Side-chain changes in a minibinder directed at a YlbF family regulator

The site on this YlbF family regulator poses a problem of mixed chemistry. Its helices display aromatic and aliphatic side chains among glutamines and charged residues, so a binder has to cover nonpolar surface while leaving nearby polar groups with partners or access to water. All structures and binding outcomes described here are computational predictions, and none has been measured experimentally.

Target sequence: MSVETESTTAETTDIEGLAGELGEAIARTEEYAAYEEAQEQVTESEHAQDKIDEFESLRQEFMLARQTGDATQEDLRRLQEAQQELHSIPVMAEYLEAQAELDAKLEALNEAISQPLSVDFGEQAGGCCQD

Starting binder, 82 residues: SSPLRRALEELRRADRRFGDSGLEQDRYLFALYEYYERLMEARRRGEVPPEEAEELDEGALRLMEENLDRIERFYSRIRRRR

Here is the predicted structure of the unmutated complex.
């Protein structure tokens, strides 16, 4: 029996423990902190939430029109314009940038994890791909 | 080369770079809209046979439909409620 009751730390090839330590390290990065703050700012912004809801309404209308064969070029234009308005909101623009920086960091980590493997770690762990 | 072909090449490049990033989704939607605009212009000029134009219109709508499924998942992370 371990004297200290810690039994699954990284010293002994505890892969799940190493993964947890990596997760904690990721949570301490500037990229992750900026992402979480930006996400909260968007969630708390009534203006951003209103524009997200407006885009979702247009998306649902387009999907319905698509199913009935009524979708048109005007529908595409309205969707693009609504997205441009949403993405021009400062808190939304900050979220998009923070998301992109976090994604780049996570991609670099996935490449490092996958380097000694014959598979791509993220693809295997993520399951089904959208093709 | 023609504006339509250039727009299609840009759309294909954006599609290969597509990820979960909101910035990549902006680039994809811009490329898709540009492609559709150029297609409509070419169609108005008679530069695309009618049968081919209908197939290309359907293709653009399908690409938008697929992209909107991806965007819905992206926005769901920041939407207070559906």
């Amino acid at each position: 029996m371990s004297v200290e009751t810690e039994s699954t730390t990284a010293e002994t090839t505890d892969i799940e423990g190493l993964a947890g330590e990596l997760g904690e390290a990721i949570a301490r990065t500037e990229e992750y902190a900026a992402y979480e703050e930006a996400q909260e700012q968007v969630t708390e912004s009534e203006h951003a939430q209103d524009k997200i809801d407006e885009f979702e309404s247009l998306r649902q209308e387009f999907m319905l029109a698509r199913q009935t064969g009524d979708a048109t070029q005007e529908d595409l234009r309205r969707l693009q314009e609504a997205q441009q308005e949403l993405h021009s909101i400062p808190v939304m623009a900050e979220y998009l940038e923070a998301q992109a920086e976090l994604d780049a960091k996570l991609e670099a980590l996935n490449e490092a994890i996958s380097q000694p493997l014959s598979v791509d770690f993220g693809e295997q762990a993520g399951g089904c791909c959208q093709d | 080369s023609s504006p339509l072909r250039r727009a299609l090449e840009e759309l294909r490049r954006a599609d290969r770079r597509f990820g979960d990033s909101g910035l990549e989704q902006d680039r994809y939607l811009f490329a898709l809209y540009e492609y559709y605009e150029r297609l409509m212009e070419a169609r108005r000029r008679g530069e695309v046979p009618p049968e081919e134009a209908e197939e290309l219109d359907e293709g653009a709508l399908r690409l938008m439909e697929e992209n909107l499924d991806r965007i819905e998942r992206f926005y769901s992370r920041i939407r207070r409620r559906r």

The binder meets the target mainly through its second and third helices and its C-terminal tail. Each variant is made from the best design so far, called the incumbent, and is compared with it.

Variant 1 makes the change E72->S in binder helix 3, where the glutamate lies against target R59. The predicted interface is likely as good as the incumbent's, and the starting design stays. The serine still touches R59 and hydrogen-bonds to target E56, which suggests that the acidic side chain is dispensable.

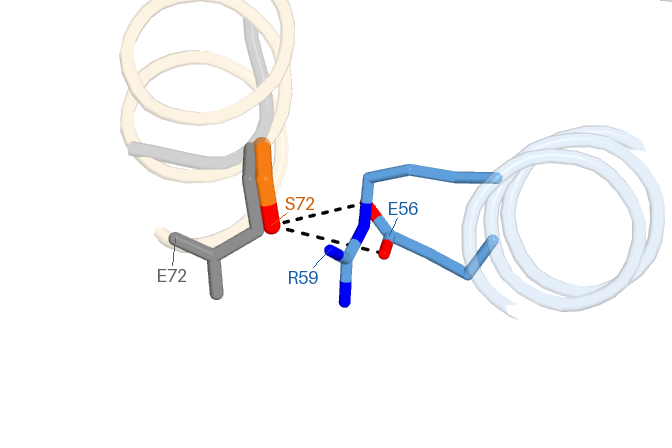
E72->S beside target E56 and R59, with the old side chain in gray, the new one in orange and target residues in blue. Here and below, any dashes link polar atoms that lie close in one sampled model; the description keeps to bonds found in a majority of the models.

Variant 2 combines Y33->V in helix 2 with M64->F in helix 3. The tyrosine rests on target R77 and Q80, and the methionine on target F62, L76 and L79. Predicted affinity is about level, and neither change is kept. The valine meets L76 and Q80, the phenylalanine retains the methionine's partners, and binder E37 gains a salt bridge to target R77. The changes may both be neutral or may offset each other.

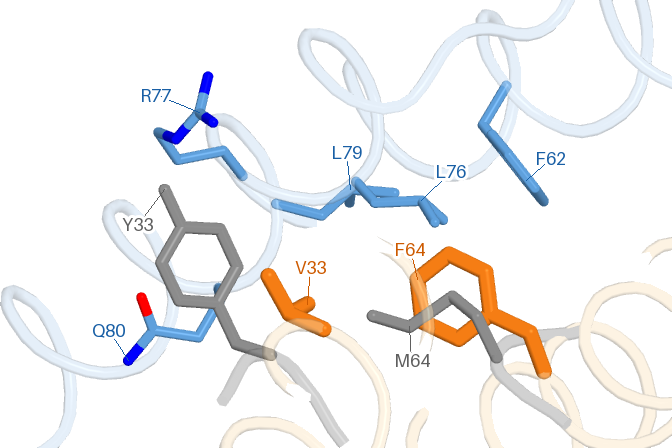
M64->F and Y33->V with target F62, L76, R77, L79 and Q80.

Variant 3 alters helix 3 with R62->W, E72->R and Y75->V. Binder R62 sits near the like charge of target R66, and E72 touches target R59. Y75 contacts target F55, L86 and M92 and hydrogen-bonds to Q83 and H87. According to the model, the combination probably lowers affinity. The tryptophan finds no stable partner, the new arginine lies close to R59, and the valine reaches only target I52. Charge repulsion and lost packing could both contribute.

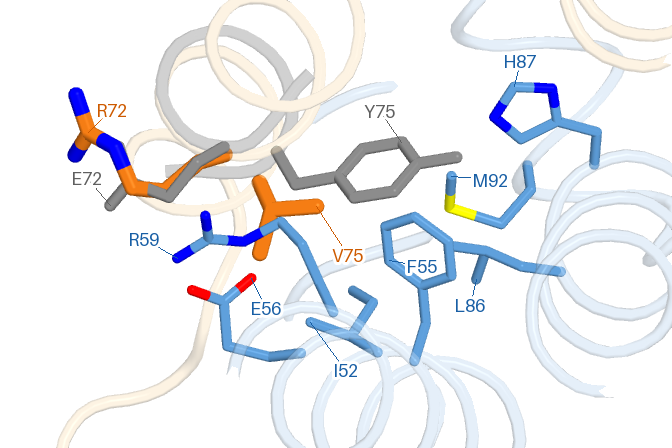
Y75->V and E72->R among target I52, F55, R59, L86, H87 and M92.

Variant 4 carries G22->L in helix 2, E65->R in helix 3 and R79->Y in the tail. The glycine grazes target H87, L96 and Q99. The glutamate touches target M63 and pairs with R66, while the arginine lies on target I52 and E56 and pairs with D53. The modelled interface is likely poorer than the incumbent's. The leucine settles on H87 and L96 and the tyrosine hydrogen-bonds to D53, but both salt bridges disappear, plausibly outweighing those gains.

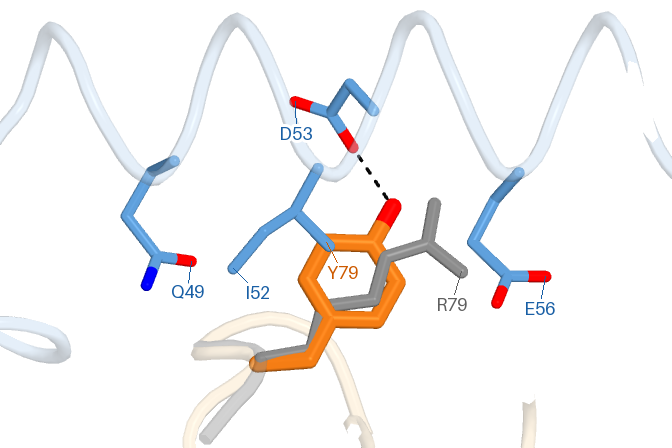
R79->Y beside target Q49, I52, D53 and E56.

Variant 5 joins D26->R in helix 2 with Y75->Q. The aspartate touches target H87, which is also one of the tyrosine's hydrogen-bond partners. The result is a predicted gain in affinity, and this variant becomes the incumbent. The arginine spans target Q83 and H87, while the glutamine keeps only target F55. Binder D69 gains a salt bridge to target R59, and binder F74 reaches target M92. This comparison cannot divide the credit between the changes.

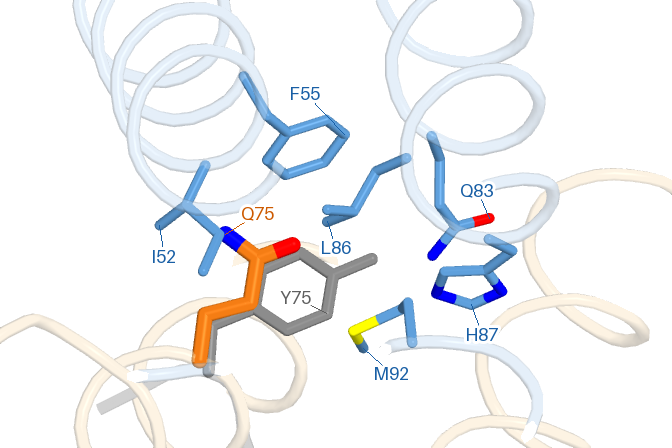
Y75->Q among target I52, F55, Q83, L86, H87 and M92.

Variant 6 applies Q75->Y alone, replacing the glutamine that rests on target F55. The model indicates that affinity probably falls, so the glutamine stays. The tyrosine recovers its former packing and hydrogen bonds, but binder L29, Y36 and F74 lose target Q83, Q73 and M92, respectively. In this background, accommodating the ring may cost contacts elsewhere.

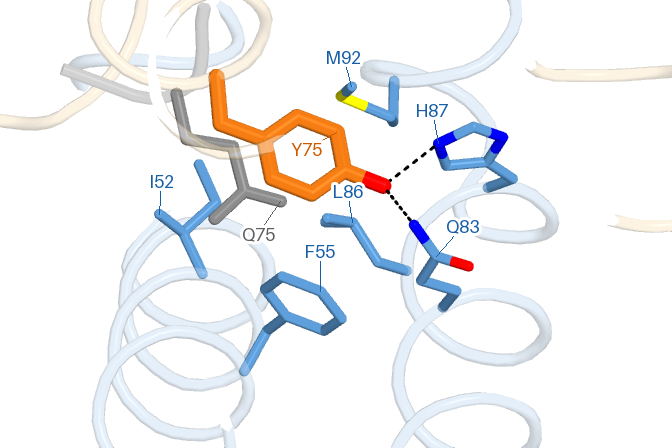
Q75->Y with target I52, F55, Q83, L86, H87 and M92.

Variant 7 makes F74->M in helix 3, where the ring lies against target M92, Y95 and Q99. The computed interface is likely far worse than the incumbent's. The methionine only brushes Y95 and Q99, and binder L23 loses target L96. The broad, rigid ring appears to anchor this patch in a way that a flexible chain cannot.

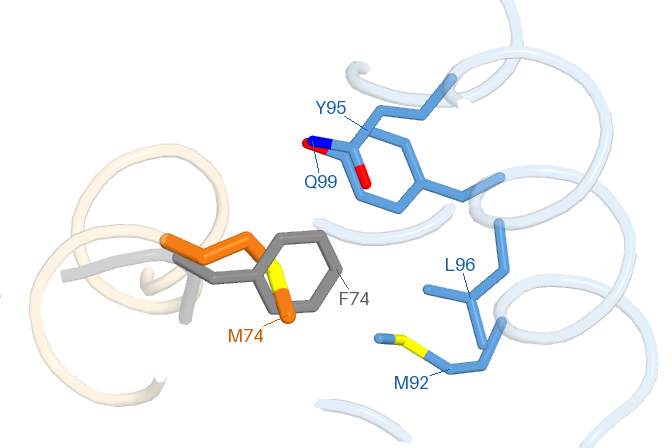
F74->M beside target M92, Y95, L96 and Q99.

Variant 8 introduces Y33->V alone, removing a ring that now touches target L76, R77 and Q80. Predicted affinity rises, and the variant becomes the incumbent. The valine keeps L76 and Q80, binder E37 trades a hydrogen bond to target Q73 for a salt bridge to target R77, and binder M40 meets Q73. A compact side chain may let helix 2 seat better, a benefit perhaps masked in variant 2 by M64->F or by the different background.

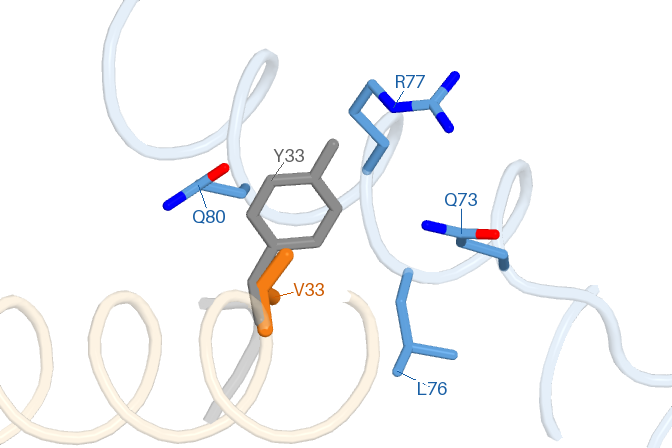
Y33->V with target Q73, L76, R77 and Q80.

Variant 9 pairs Q25->R in helix 2 with I78->W at the end of helix 3. The glutamine scarcely reaches target Q83, whereas the isoleucine nests among target V42, I52, M92 and Y95. In the model, the pair probably weakens binding greatly. The arginine only grazes target Q99. The tryptophan keeps the isoleucine's nonpolar partners and hydrogen-bonds to Y95, but the binder shifts, and its R26 loses a hydrogen bond to target H87. The indole is probably too large for this pocket.

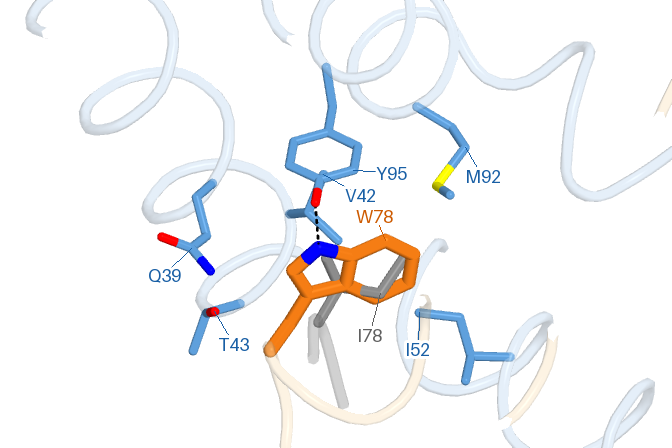
I78->W among target Q39, V42, T43, I52, M92 and Y95.

Variant 10 comprises L29->H, R62->Y and E65->L. The leucine, in helix 2, contacts target Q80 and Q83. The arginine skims target R66, with which the glutamate forms a salt bridge. The predicted interface is likely much poorer than the incumbent's. The binder cannot be placed reliably, so no new contacts can be read. Loss of the salt bridge is one possible cause, as in variant 4.

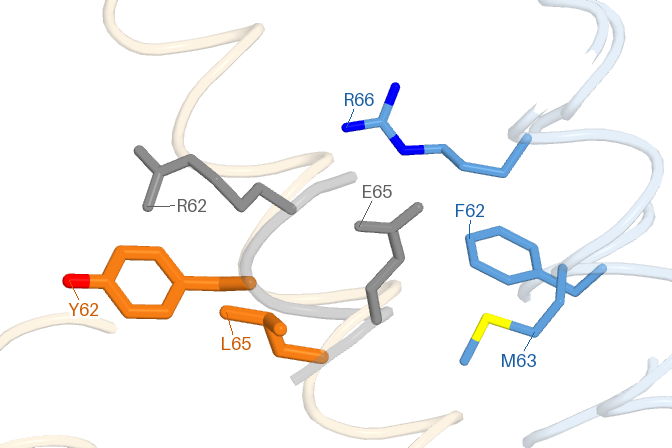
E65->L and R62->Y, overlaid on the earlier design's pose, near target F62, M63 and R66.

Variant 11 changes helix 3 with E65->F, E72->W and I78->Q. Binder E65 engages target M63 and R66, E72 lies by target R59 and E56, and I78 fills the pocket around target V42 and Y95. A large loss of affinity is predicted, and the model settles on no trustworthy arrangement of the complex. Removing a charge pair and putting an amide in a nonpolar pocket are both plausible liabilities, though neither is isolated.

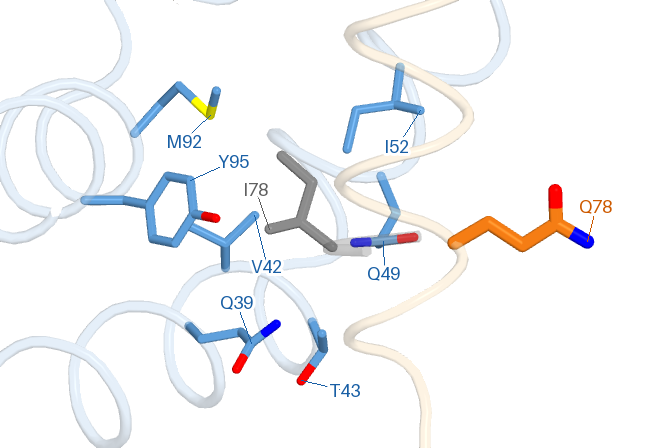
I78->Q, overlaid on the earlier design's pose, among target V42, Q49, I52, M92 and Y95.

Variant 12 combines R26->E with Q75->F. The arginine lies on target Q83 and hydrogen-bonds to H87, and the glutamine touches target F55. Modelled affinity probably does not change, and the incumbent stays. The glutamate also hydrogen-bonds to H87, and the phenylalanine contacts target I52, F55 and L86. Binder D69 and E72 both lose target R59, which may cancel the added packing.

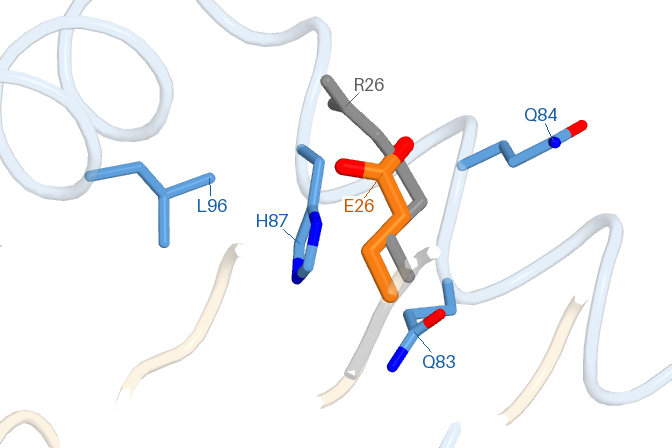
R26->E beside target Q83, Q84, H87 and L96.

Variant 13 carries V33->H, E65->D and L68->F. The valine touches target L76 and Q80, and the glutamate target M63 and R66. The leucine, midway along helix 3, sits among target F55, R59, F62, M63 and L79. The computed interface likely falls far below the incumbent's. The histidine exchanges Q80 for target R77, the aspartate keeps the salt bridge but loses M63, and the phenylalanine misses F55. Binder E58 also loses its bridge to R66. Crowding at position 68 is a reasonable suspect, but the other changes may share the blame.

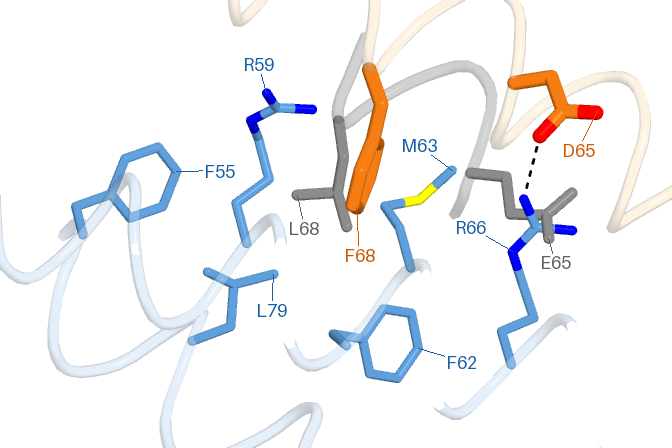
L68->F and E65->D with target F55, R59, F62, M63, R66 and L79.

Variant 14 makes R26->I, L29->F and E72->S. On the target, the arginine contacts Q83 and H87, the leucine Q80 and Q83, and the glutamate R59. Predicted affinity is near parity, so the incumbent remains. The isoleucine reaches target L96, the phenylalanine reaches target L79, and the serine hydrogen-bonds to target E56 and R59. Binder V33, M64 and L68 each give up some packing, so contacts seem merely redistributed.

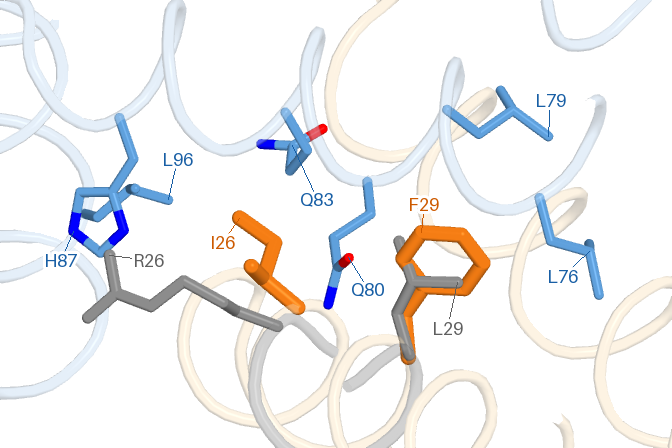
R26->I and L29->F with target L76, L79, Q80, Q83, H87 and L96.

Variant 15 makes V33->F where the valine meets target L76 and Q80. By the model's estimate, this probably reduces affinity. The ring keeps both partners and adds target R77, so the contacts alone do not explain the result. Together with variant 8, it suggests that this position prefers a small side chain to an aromatic one.

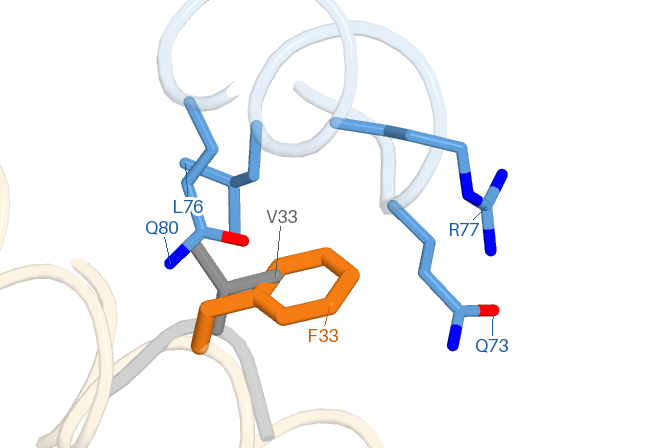
V33->F beside target Q73, L76, R77 and Q80.

Variant 16 applies D69->E in helix 3, lengthening the acid that pairs with target R59. The predicted interface likely matches the incumbent's, and the change is not kept. The glutamate loses the salt bridge and only grazes target M63, implying that this charge pair contributes little.

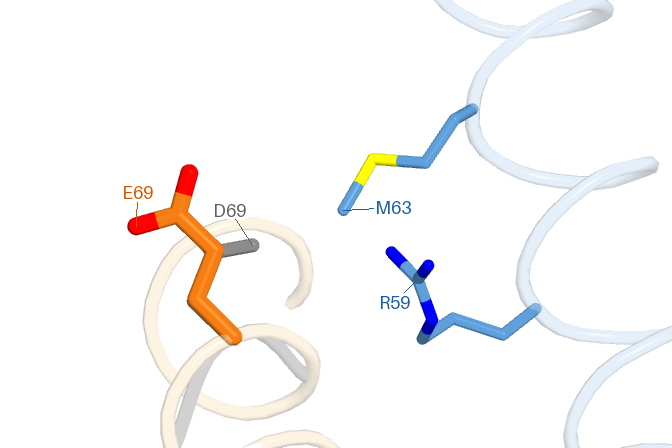
D69->E near target R59 and M63.

Variant 17 combines F18->I, F30->E and Q75->Y. Binder F18, in a loop, has no persistent target contact, F30 in helix 2 touches target Q80, and Q75 touches target F55. A gain in affinity is predicted, and all three changes are kept. The isoleucine also lacks a stable partner, and the glutamate retains Q80. The tyrosine contacts target I52, F55, L86 and M92 and hydrogen-bonds to Q83 and H87. Because Q75->Y alone was unfavorable in variant 6, its value may depend on the accompanying changes or on V33, or the gain may arise at positions 18 and 30.

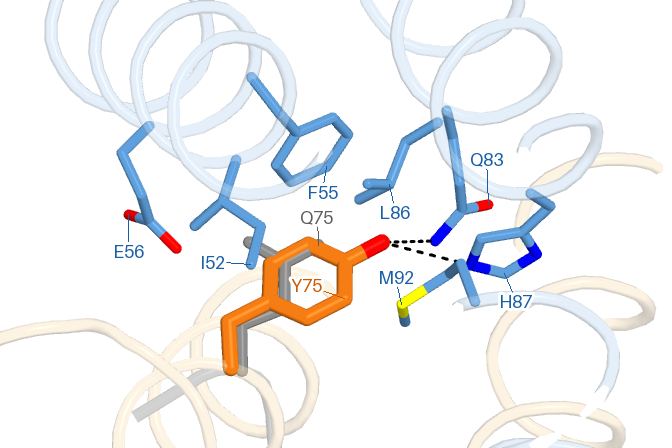
Q75->Y among target I52, F55, E56, Q83, L86, H87 and M92.

Variant 17 is the best design overall, with a confidently modelled interface and predicted binding far better than that of the start. It differs from the start by F18->I, D26->R, F30->E and Y33->V.

Final sequence: SSPLRRALEELRRADRRIGDSGLEQRRYLEALVEYYERLMEARRRGEVPPEEAEELDEGALRLMEENLDRIERFYSRIRRRR

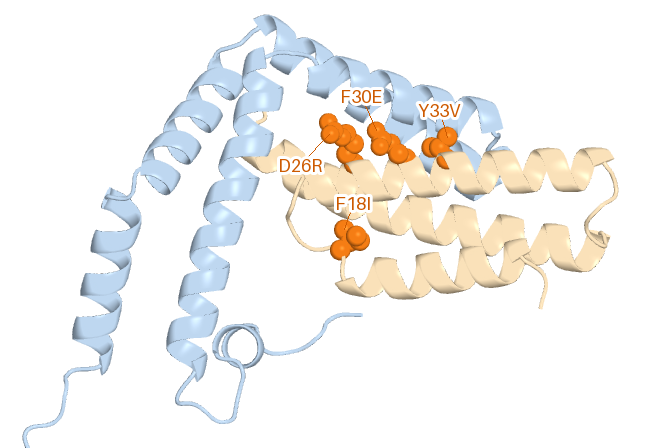
The final complex, with the target in pale blue, the binder in pale orange and side chains that differ from the start as orange spheres.

The predictions favor a binder whose third helix lays a closely fitted nonpolar face on the target. The clearest preference is for phenylalanine at 74, against target Y95 and Q99. Evidence from combined changes supports leucine at 68, isoleucine at 78 and glutamate at 65, the last paired with target R66. On helix 2, the predictions favor a compact valine at 33 and accept arginine at 26 beside target H87. Position 75 takes glutamine or tyrosine according to context, while 69 tolerates glutamate and 72 serine. They disfavor aromatic rings at 33, methionine at 74 and, less certainly, extra bulk at 68 or 78, a polar residue at 78, and loss of the acid at 65.